Scientist: The target is a PqqD family protein, possibly just one domain of it. Such proteins are best known as small peptide-binding partners in making the cofactor PQQ.
Target sequence: MKYTKEQIEEWKRKHGDLFEITVEGKGCILHRPTRQDLSYVSVLKDPIKMSETMLNQLWVVGDEEIKTDDSLFLAAIQKMQEVLEVKEAEIKKL
The binder is an antibody Fv, with residues numbered sequentially along each chain.
Starting binder, H: then L: VH: EVQLVESGGGLVQPGGSLRLSCATSGYSFNVGSVHWMRQAPGKGLEWVAGIFPFTTHPSHNQRFMDRFTISVDKSTSTAYMQMNSLRAEDTAVYYCARRIMKPKKKRLYSTFVWGQGTLVTVSS VL: DIQMTQSPSSLSASVGDRVTITCRASQDIDNDLNWYQQKPGKAPKLLIYYADILESGVPSRFSGSGSGTDYTLTISSLQPEDFATYYCQQSESYPFTFGQGTKVEIK

Computed backbone of the complex, before any changes:
Amino acid sequence: MKYTKEQIEEWKRKHGDLFEITVEGKGCILHRPTRQDLSYVSVLKDPIKMSETMLNQLWVVGDEEIKTDDSLFLAAIQKMQEVLEVKEAEIKKL
Amino acid sequence: EVQLVESGGGLVQPGGSLRLSCATSGYSFNVGSVHWMRQAPGKGLEWVAGIFPFTTHPSHNQRFMDRFTISVDKSTSTAYMQMNSLRAEDTAVYYCARRIMKPKKKRLYSTFVWGQGTLVTVSS
Amino acid sequence: DIQMTQSPSSLSASVGDRVTITCRASQDIDNDLNWYQQKPGKAPKLLIYYADILESGVPSRFSGSGSGTDYTLTISSLQPEDFATYYCQQSESYPFTFGQGTKVEIK
């Protein structure tokens, strides 16, 4: 494991729920978007700028190539949104 | 391959309502944005509304007031437009379009992909 | 709202001619400008995005240029399949807006 249990627990205290994304052998840890994070990007109309900004807002730690290599970036954005979408769909309260 | 299929068009009386659907595939639904455009017979193109499925934050052209509402269903990768209080001047072909990210050389660019359109006719 | 003024509104040209269509924005749109071709009964087809980037599968006789408020679509050697209506569209700010169109007719 790349990170210690204490590091992960510290980040959880600071950010809440954490998610790991892996793309082509590179990895990063993101936190769940807050209402403030969503509000911050809601004024952006360019998908690239919005996705860039969201990835930076949620970023805790990871391989910086994910942010700068366009192929890795696009794959990471797709996985980020799919992972968050699945978890929201599973949390359907009656 | 990115695909968009519009449906829900048809003939409706003035004052009536229709819901248009835009089923998407071939690209992650939550990446980029979805838009409705329209074109009245013999006229130019107009932007009607747009939405980012990820944030569900819509933007509507104020020209249409509150009569048209864009929405999404993430579980089916489908966008909708609810059209109420329809008037004869709303007769048009309605196009769904996506604004997506594509790589070109060493950079990413935003580009539009259009569906084939669905005809709405508002007539007595 | 950003107004898009397109000129000319129509033109007639012969096969092989160089055709130039201009589009002026009422304010700077930072190259966020698209060009579309539309044939009767068909959906608009994207030709150029971000002012000068050719969409995949579009013939190289089409090119775009410009910056700020002034943009140009050029067809270097008009072909019979190029008669259509051409639209510019800005996507810099909402509402997204289109030019009024330029109808290109073949003599």
What does the binding site look like?

Colleague: It is mostly helical and greasy. Target Leu38, Val41, Met50, Met54, Leu74, Ile77 and Leu84 offer nonpolar surface. Target Asp46, Asp70 and Glu85 add negative charge, and Lys45, in a loop beside Pro47, adds positive charge.

In the starting model, H:Phe52 and H:Phe54 of CDR-H2 cover the methionines and the Lys45 loop. H:Asn30 and H:Val31 of CDR-H1 meet Gln81, while H:Met101 and H:Leu108 of CDR-H3 lie on Ile48. The light chain reaches Lys45. All of this, poses and outcomes alike, is computed from predicted structures scored at the interface, not measured.

Scientist: Trial 1 is H:S28N, in CDR-H1. What happens?

Colleague: The modelled interaction gets much weaker, so the baseline stays. H:Ser28 has no lasting contact with the target, and the Asn28 model has no trustworthy pose. The contacts don't explain the size of the drop.

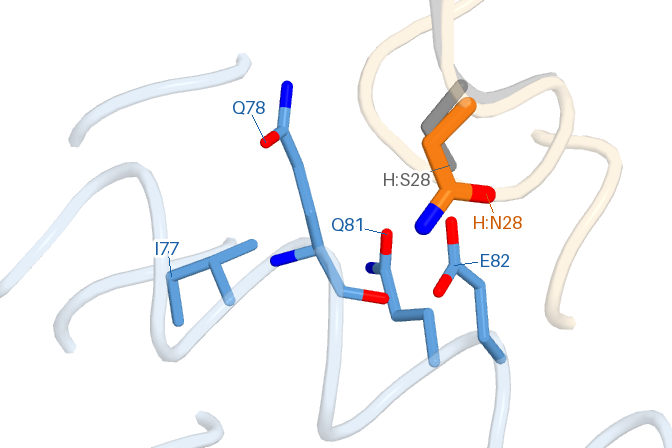
H:S28N laid onto the earlier design's pose, with the old side chain gray, the new one orange and target Ile77, Gln78, Gln81 and Glu82 blue. Each close-up shows one of several predicted models, with close polar atoms joined by dashes; a bond that most other predictions lack is treated as absent in the text.

Scientist: Trial 2 is H:G32V, also in CDR-H1, near target Pro47.

Colleague: It is predicted to be strongly deleterious, and the baseline is unchanged. H:Gly32 only grazes Pro47, and with valine the placement becomes unreliable. Perhaps the added side chain crowds a spot where glycine has none.

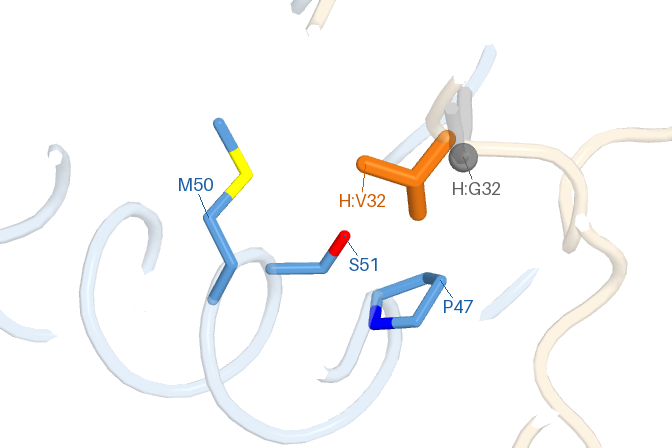
H:G32V laid onto the earlier design's pose, near target Pro47, Met50 and Ser51.

Scientist: Trial 3 combines H:N30S in CDR-H1, H:R99L in CDR-H3 and L:S93I in CDR-L3.

Colleague: Together they are predicted to impair binding, so none is kept. H:Asn30 hydrogen-bonds Glu85 and, through its backbone, Gln81. The H:Arg99 side chain bonds to the backbone of Lys45 and rests on Pro47, while L:Ser93 just grazes Lys45. The new pose is too uncertain to show which contacts survive. Leucine cannot make arginine's hydrogen bond, which may contribute, but the trial can't separate the three.

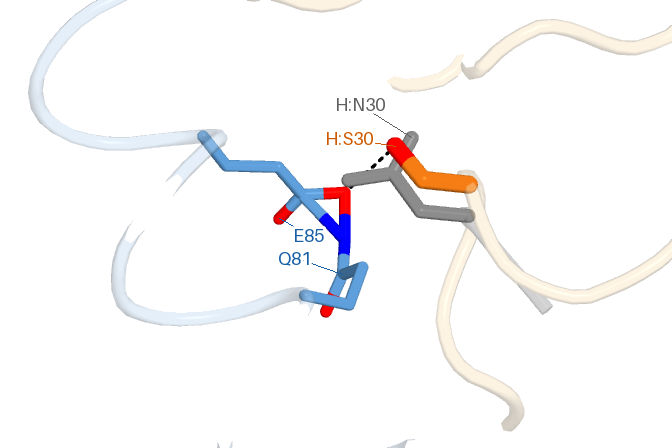
H:N30S beside target Gln81 and Glu85.

Scientist: Trial 4 has H:Y27W in CDR-H1, with H:L108V and H:S110R in CDR-H3.

Colleague: The predicted effect is strongly negative, and the baseline holds. H:Tyr27 lightly touches Leu74 and Gln78, H:Leu108 packs against Ile48, Asp70 and Phe73, and H:Ser110 hydrogen-bonds Asp46. No dependable pose replaces these. Valine's smaller side chain may fill less of the Ile48–Phe73 surface, though no single mutation can be blamed.

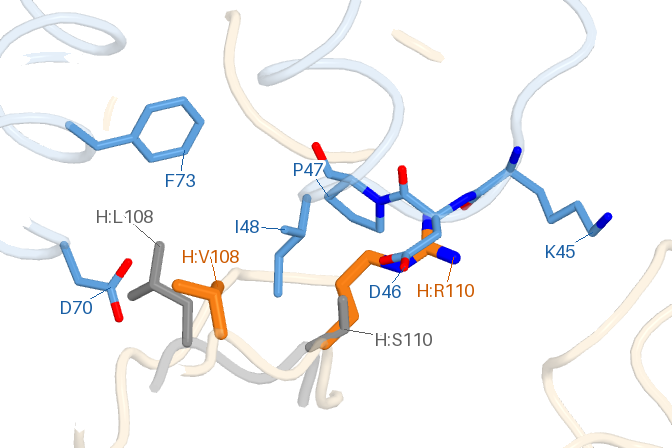
H:L108V and H:S110R laid onto the earlier design's pose, near target Lys45, Asp46, Pro47, Ile48, Asp70 and Phe73.

Scientist: Trial 5 joins H:V31H and H:S33L in CDR-H1 with L:E92W in CDR-L3.

Colleague: This is expected to be a much weaker binder, so all three are dropped. H:Val31 packs on Ile77, Gln78 and Gln81, H:Ser33 skims Pro47, and L:Glu92 bonds to Lys45 through its backbone. The mutant's pose can't be trusted. Histidine is more polar than valine, a plausible mismatch beside Ile77, but the cause remains shared.

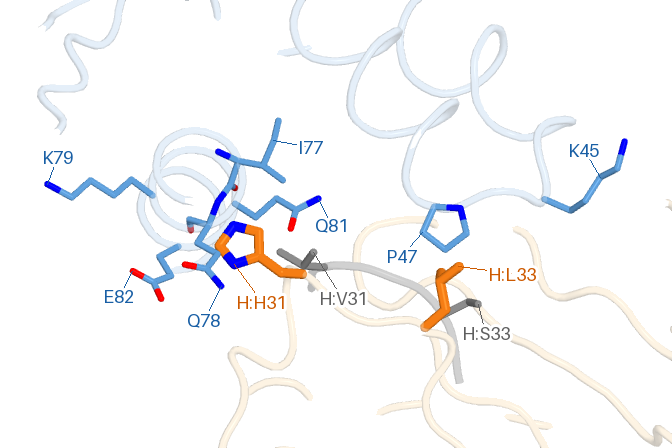
H:V31H and H:S33L laid onto the earlier design's pose, near target Lys45, Pro47, Ile77, Gln78, Lys79, Gln81 and Glu82.

Scientist: Trial 6 is H:Y109P, in CDR-H3 close to target Ile48.

Colleague: It is predicted to impair binding severely, and the baseline stands. H:Tyr109 makes only slight contact with Ile48, so lost contact alone seems too little to account for this. Proline restricts the backbone, which may disturb the loop; the model gives no clear pose to check.

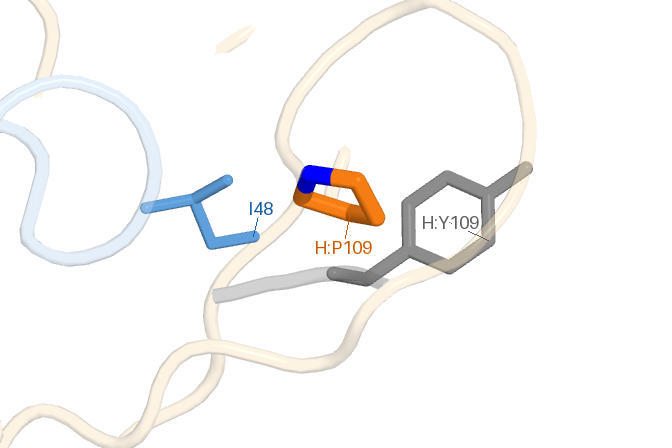
H:Y109P laid onto the earlier design's pose, near target Ile48.

Scientist: Trial 7 is H:F54V, in CDR-H2, facing the helices.

Colleague: The modelled interaction weakens greatly, so phenylalanine remains. H:Phe54 packs on Met54, Gln81 and Leu84. Valine is nonpolar too, but much smaller, and probably covers less of that surface. Its pose is not reliable enough to confirm this.

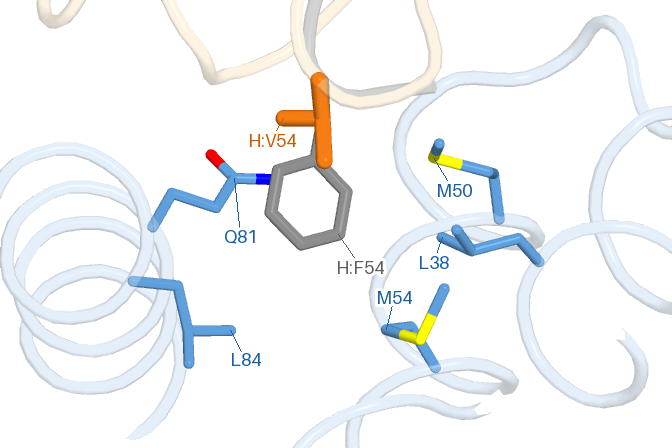
H:F54V laid onto the earlier design's pose, near target Leu38, Met50, Met54, Gln81 and Leu84.

Scientist: Trial 8 is H:P103I, in CDR-H3.

Colleague: This one is predicted to be beneficial, and it becomes the new baseline. H:Pro103 has no steady contact, whereas Ile103 packs on Asp70, Ser71 and Leu74. Its nonpolar side chain likely suits Leu74 in particular. The gain comes even though H:Ser110 loses its hydrogen bond to Asp46.

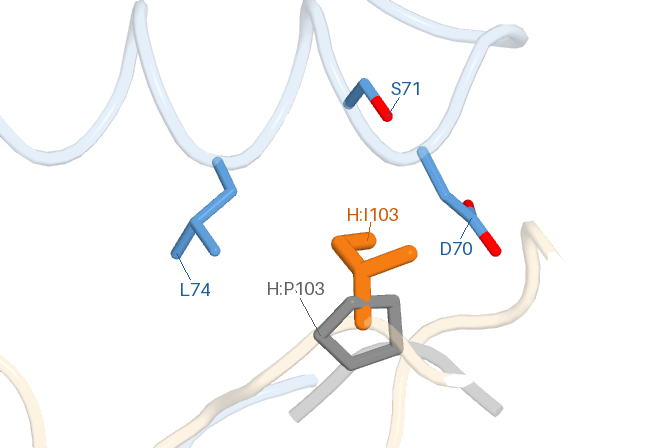
H:P103I beside target Asp70, Ser71 and Leu74.

Scientist: On that baseline, trial 9 is H:F54M, back in CDR-H2.

Colleague: It is expected to be a weaker binder, so Phe54 stays. Methionine still reaches Met54 and Leu84 and adds Met50 and Met80, but loses Gln81. The number of neighbours doesn't explain the result; losing the flat aromatic ring may matter.

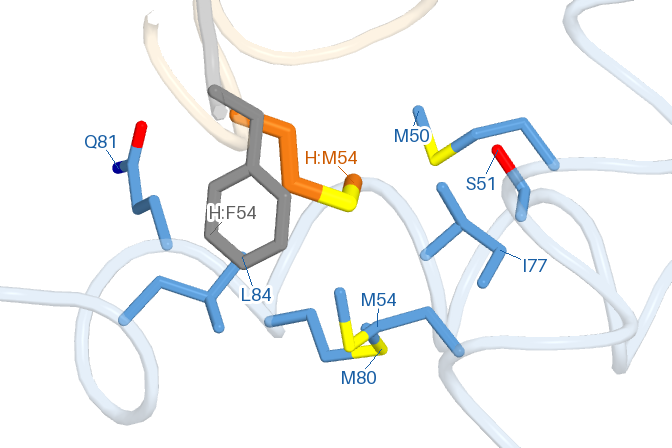
H:F54M among target Met50, Ser51, Met54, Ile77, Met80, Gln81 and Leu84.

Scientist: Trial 10 brings H:F52L in CDR-H2, H:Y109F in CDR-H3 and L:Y94F in CDR-L3.

Colleague: The predicted effect is negative, and the baseline is kept. H:Phe52 packs on Leu44, Lys45, Pro47 and Met50; Leu52 packs only on Ser42. Phe109 still brushes Ile48, light-chain Phe94 still covers Lys45, and H:Ser110 regains its bond to Asp46. The clearest loss is at position 52, where leucine is smaller and not aromatic, but the mutations were not tested apart.

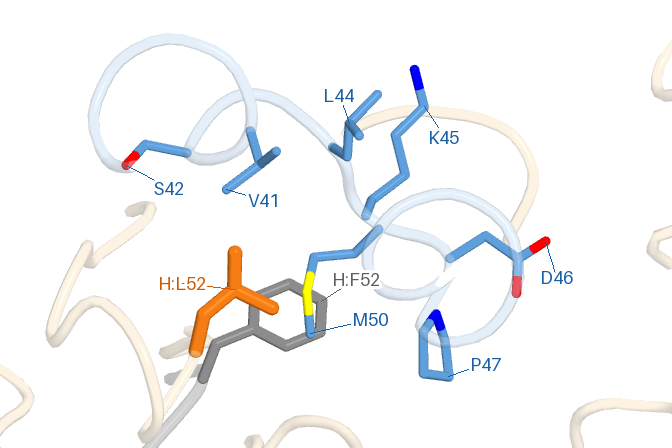
H:F52L near target Val41, Ser42, Leu44, Lys45, Asp46, Pro47 and Met50.

Scientist: Trial 11 is H:R99I and H:I103N in CDR-H3, plus L:Y94D in CDR-L3.

Colleague: Binding is predicted to suffer badly, so the baseline is untouched. H:Arg99 packs on Pro47, H:Ile103 on Asp70, Ser71 and Leu74, and L:Tyr94 on Lys45. The mutant has no dependable pose. Polar asparagine probably suits Leu74 less well than isoleucine, though the other two changes may share the blame.

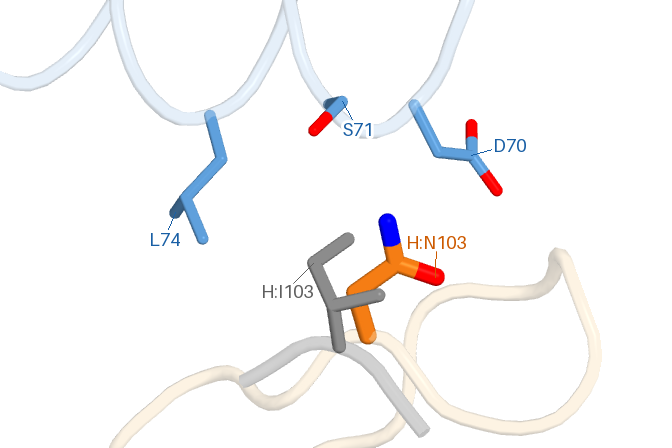
H:I103N near target Asp70, Ser71 and Leu74.

Scientist: Trial 12 is H:F54W, a larger aromatic in CDR-H2.

Colleague: The modelled interaction gets weaker here too, and Phe54 is retained. Trp54 keeps Met54, Gln81 and Leu84 and adds Met50 and Met80, while H:Ser110 again bonds to Asp46. More contacts, yet a poorer prediction: the contacts don't explain it, though tryptophan's extra bulk may fit less comfortably.

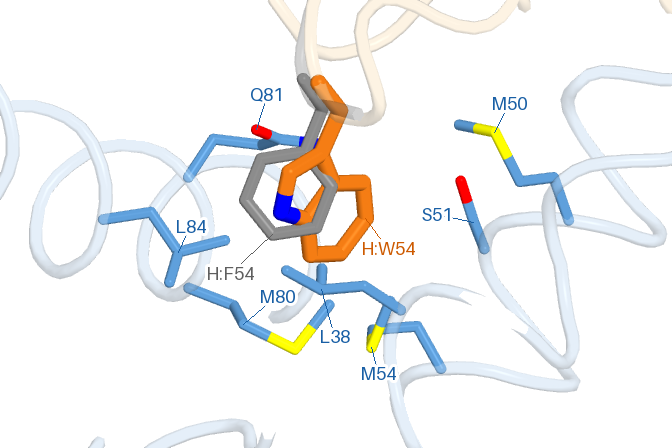
H:F54W among target Leu38, Met50, Ser51, Met54, Met80, Gln81 and Leu84.

Scientist: Trial 13 is H:Y109T, in CDR-H3.

Colleague: It is predicted to be deleterious, so Tyr109 stays. Threonine brushes Ile48 much as tyrosine does, H:Asn30 now packs on Glu85, and H:Ser110 bonds to Asp46. Nothing in these contacts accounts for the loss.

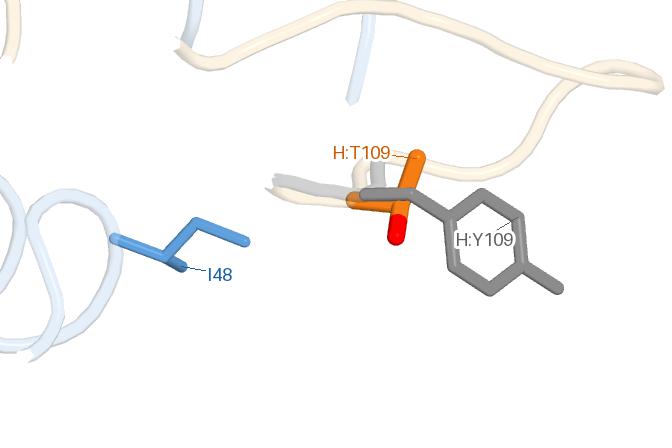
H:Y109T beside target Ile48.

Scientist: Trial 14 puts H:F52P in CDR-H2 together with H:R99K and H:S110G in CDR-H3.

Colleague: A much weaker binder is expected, and the baseline carries on. H:Phe52 covers Leu44, Lys45, Pro47 and Met50, H:Arg99 packs on Pro47, and H:Ser110 on Ile48. No reliable pose shows what replaces them. Proline lacks phenylalanine's aromatic ring, a likely loss at position 52, but the shares can't be divided.

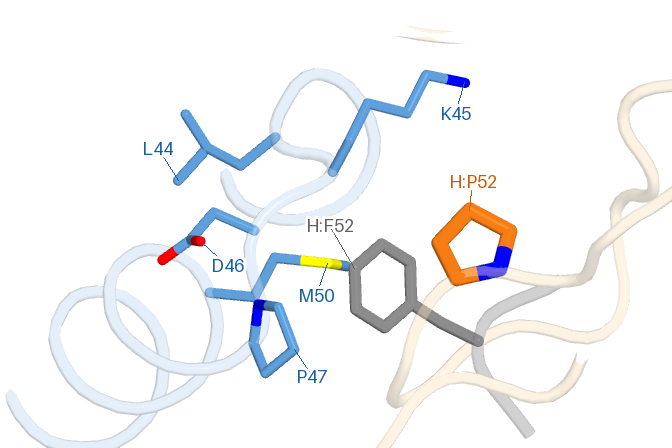
H:F52P near target Leu44, Lys45, Asp46, Pro47 and Met50.

Scientist: Trial 15 is H:V31M in CDR-H1, H:F52L in CDR-H2 and H:Y109E in CDR-H3.

Colleague: The predicted effect is heavily negative, so nothing carries forward. Met31 keeps Ile77 and Gln78 and adds Gln81, and Glu109 still grazes Ile48. Leu52, however, holds only Met50 of Phe52's four neighbours. That shrunken contact is a plausible contributor, not a proven one.

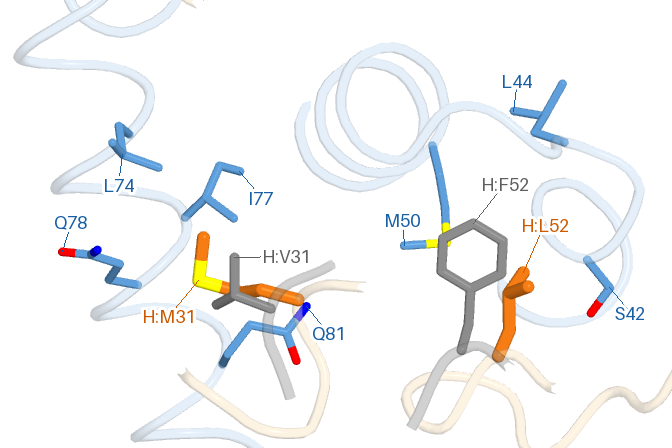
H:V31M and H:F52L near target Ser42, Leu44, Met50, Leu74, Ile77, Gln78 and Gln81.

Scientist: Trial 16 is H:V31T in CDR-H1, H:F52V in CDR-H2 and H:L108F in CDR-H3.

Colleague: Binding is predicted to be greatly impaired, leaving the baseline as it is. H:Val31 packs on Ile77 and Gln78, H:Phe52 on its four neighbours, and H:Leu108 on Ile48, Asp70, Phe73 and Leu74, with a backbone hydrogen bond to Asp70. The mutant pose is unclear. Valine is smaller than phenylalanine, so coverage at 52 may shrink, but all three positions changed.

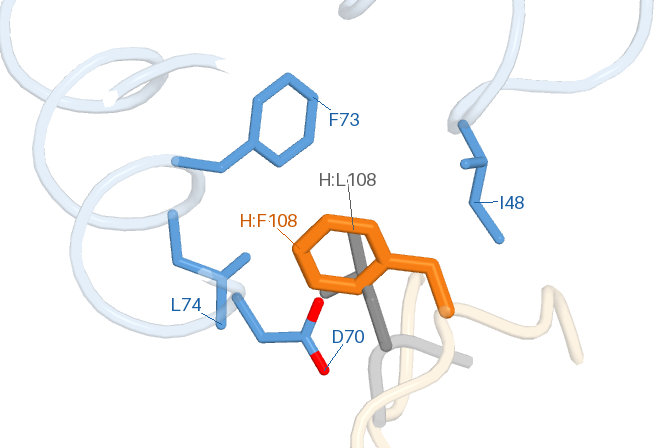
H:L108F near target Ile48, Asp70, Phe73 and Leu74.

Scientist: Trial 17 is H:R99Y in CDR-H3 with L:S91T and L:S93D in CDR-L3.

Colleague: The trio is predicted to improve binding and becomes the baseline. Tyr99 still packs on Pro47, and Thr91, like Ser91, has no steady contact. Light-chain Asp93 forms a salt bridge with Lys45, where Ser93 had no steady contact; opposite charges suit each other. H:Ser110 also regains its bond to Asp46, while H:Ile103 loses Ser71. The new salt bridge is a likely help, but the gain belongs to the set.

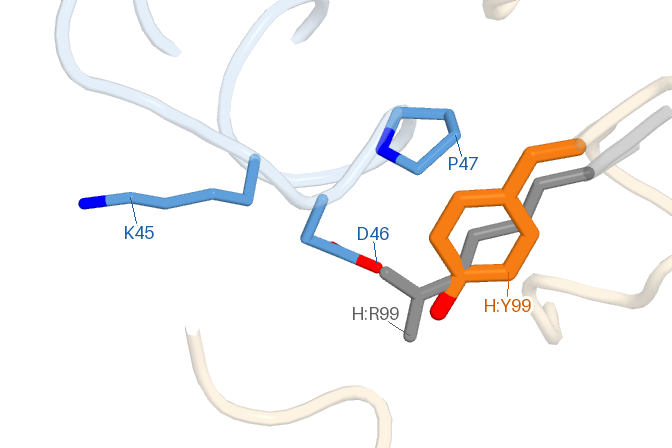
H:R99Y near target Lys45, Asp46 and Pro47.

Scientist: Trial 18 is H:S28N and H:N30S in CDR-H1, plus H:T55I in CDR-H2.

Colleague: The modelled interaction becomes far weaker, so the baseline remains. Yet Asn28 gains a hydrogen bond to Glu82, Ser30 packs on Gln81 and bonds to Glu85, and Ile55 packs on Val41, Ser42 and Met50, which Thr55 touches only lightly apart from Ser42. The contacts look richer, so they don't explain the drop.

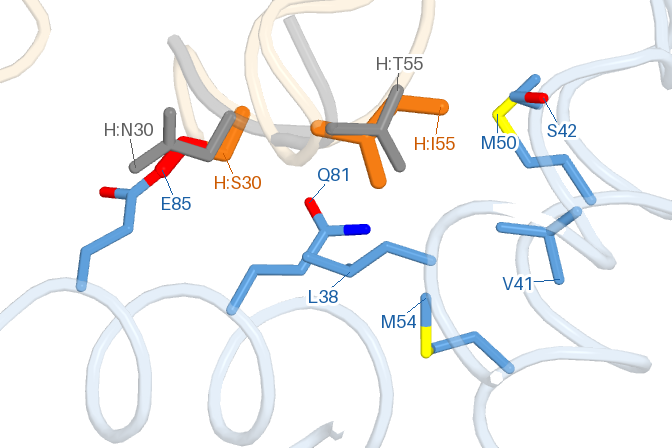
H:T55I and H:N30S near target Leu38, Val41, Ser42, Met50, Met54, Gln81 and Glu85.

Scientist: Which design is best overall, then?

Colleague: The one from trial 17, carrying H:P103I, H:R99Y, L:S91T and L:S93D. It is predicted to bind far more strongly than the start, with moderate confidence in its interface.
Final binder, H: then L: VH: EVQLVESGGGLVQPGGSLRLSCATSGYSFNVGSVHWMRQAPGKGLEWVAGIFPFTTHPSHNQRFMDRFTISVDKSTSTAYMQMNSLRAEDTAVYYCARYIMKIKKKRLYSTFVWGQGTLVTVSS VL: DIQMTQSPSSLSASVGDRVTITCRASQDIDNDLNWYQQKPGKAPKLLIYYADILESGVPSRFSGSGSGTDYTLTISSLQPEDFATYYCQQTEDYPFTFGQGTKVEIK

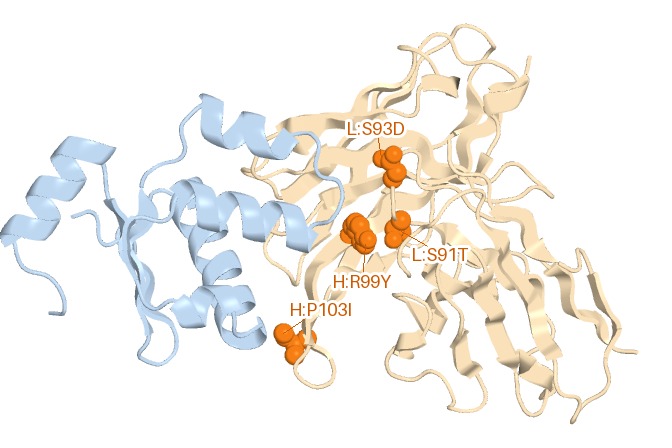
The whole final complex, with the target pale blue, the binder pale orange and the side chains that differ from the start as orange spheres.

Scientist: What does this target want from a binder?

Colleague: The predictions favor an aromatic, nonpolar CDR-H2. Phenylalanine at H:54, over Met50, Met54 and Leu84, outdoes valine, methionine and tryptophan, each tested alone. Phenylalanine at H:52, over Lys45, Pro47 and Met50, also looks worth keeping, though its replacements always came with other mutations.

In CDR-H3, they favor nonpolar isoleucine over proline at H:103, against Leu74 and Asp70. H:Leu108 fills the neighbouring Ile48–Phe73 surface, and its replacements were tested only in groups. Tyrosine at H:109 is best kept: proline and threonine each do worse alone, despite its slight contact.

Near Lys45, a negative side chain at L:93 looks promising, and Tyr99 on the heavy chain can rest on Pro47, but both arrived together.

In CDR-H1, the predictions favor keeping Gly32 and Ser28; valine and asparagine there do much worse alone. Val31 and Asn30 also look best left in place, with less certainty. And more contacts don't guarantee a better prediction, as Trp54 shows.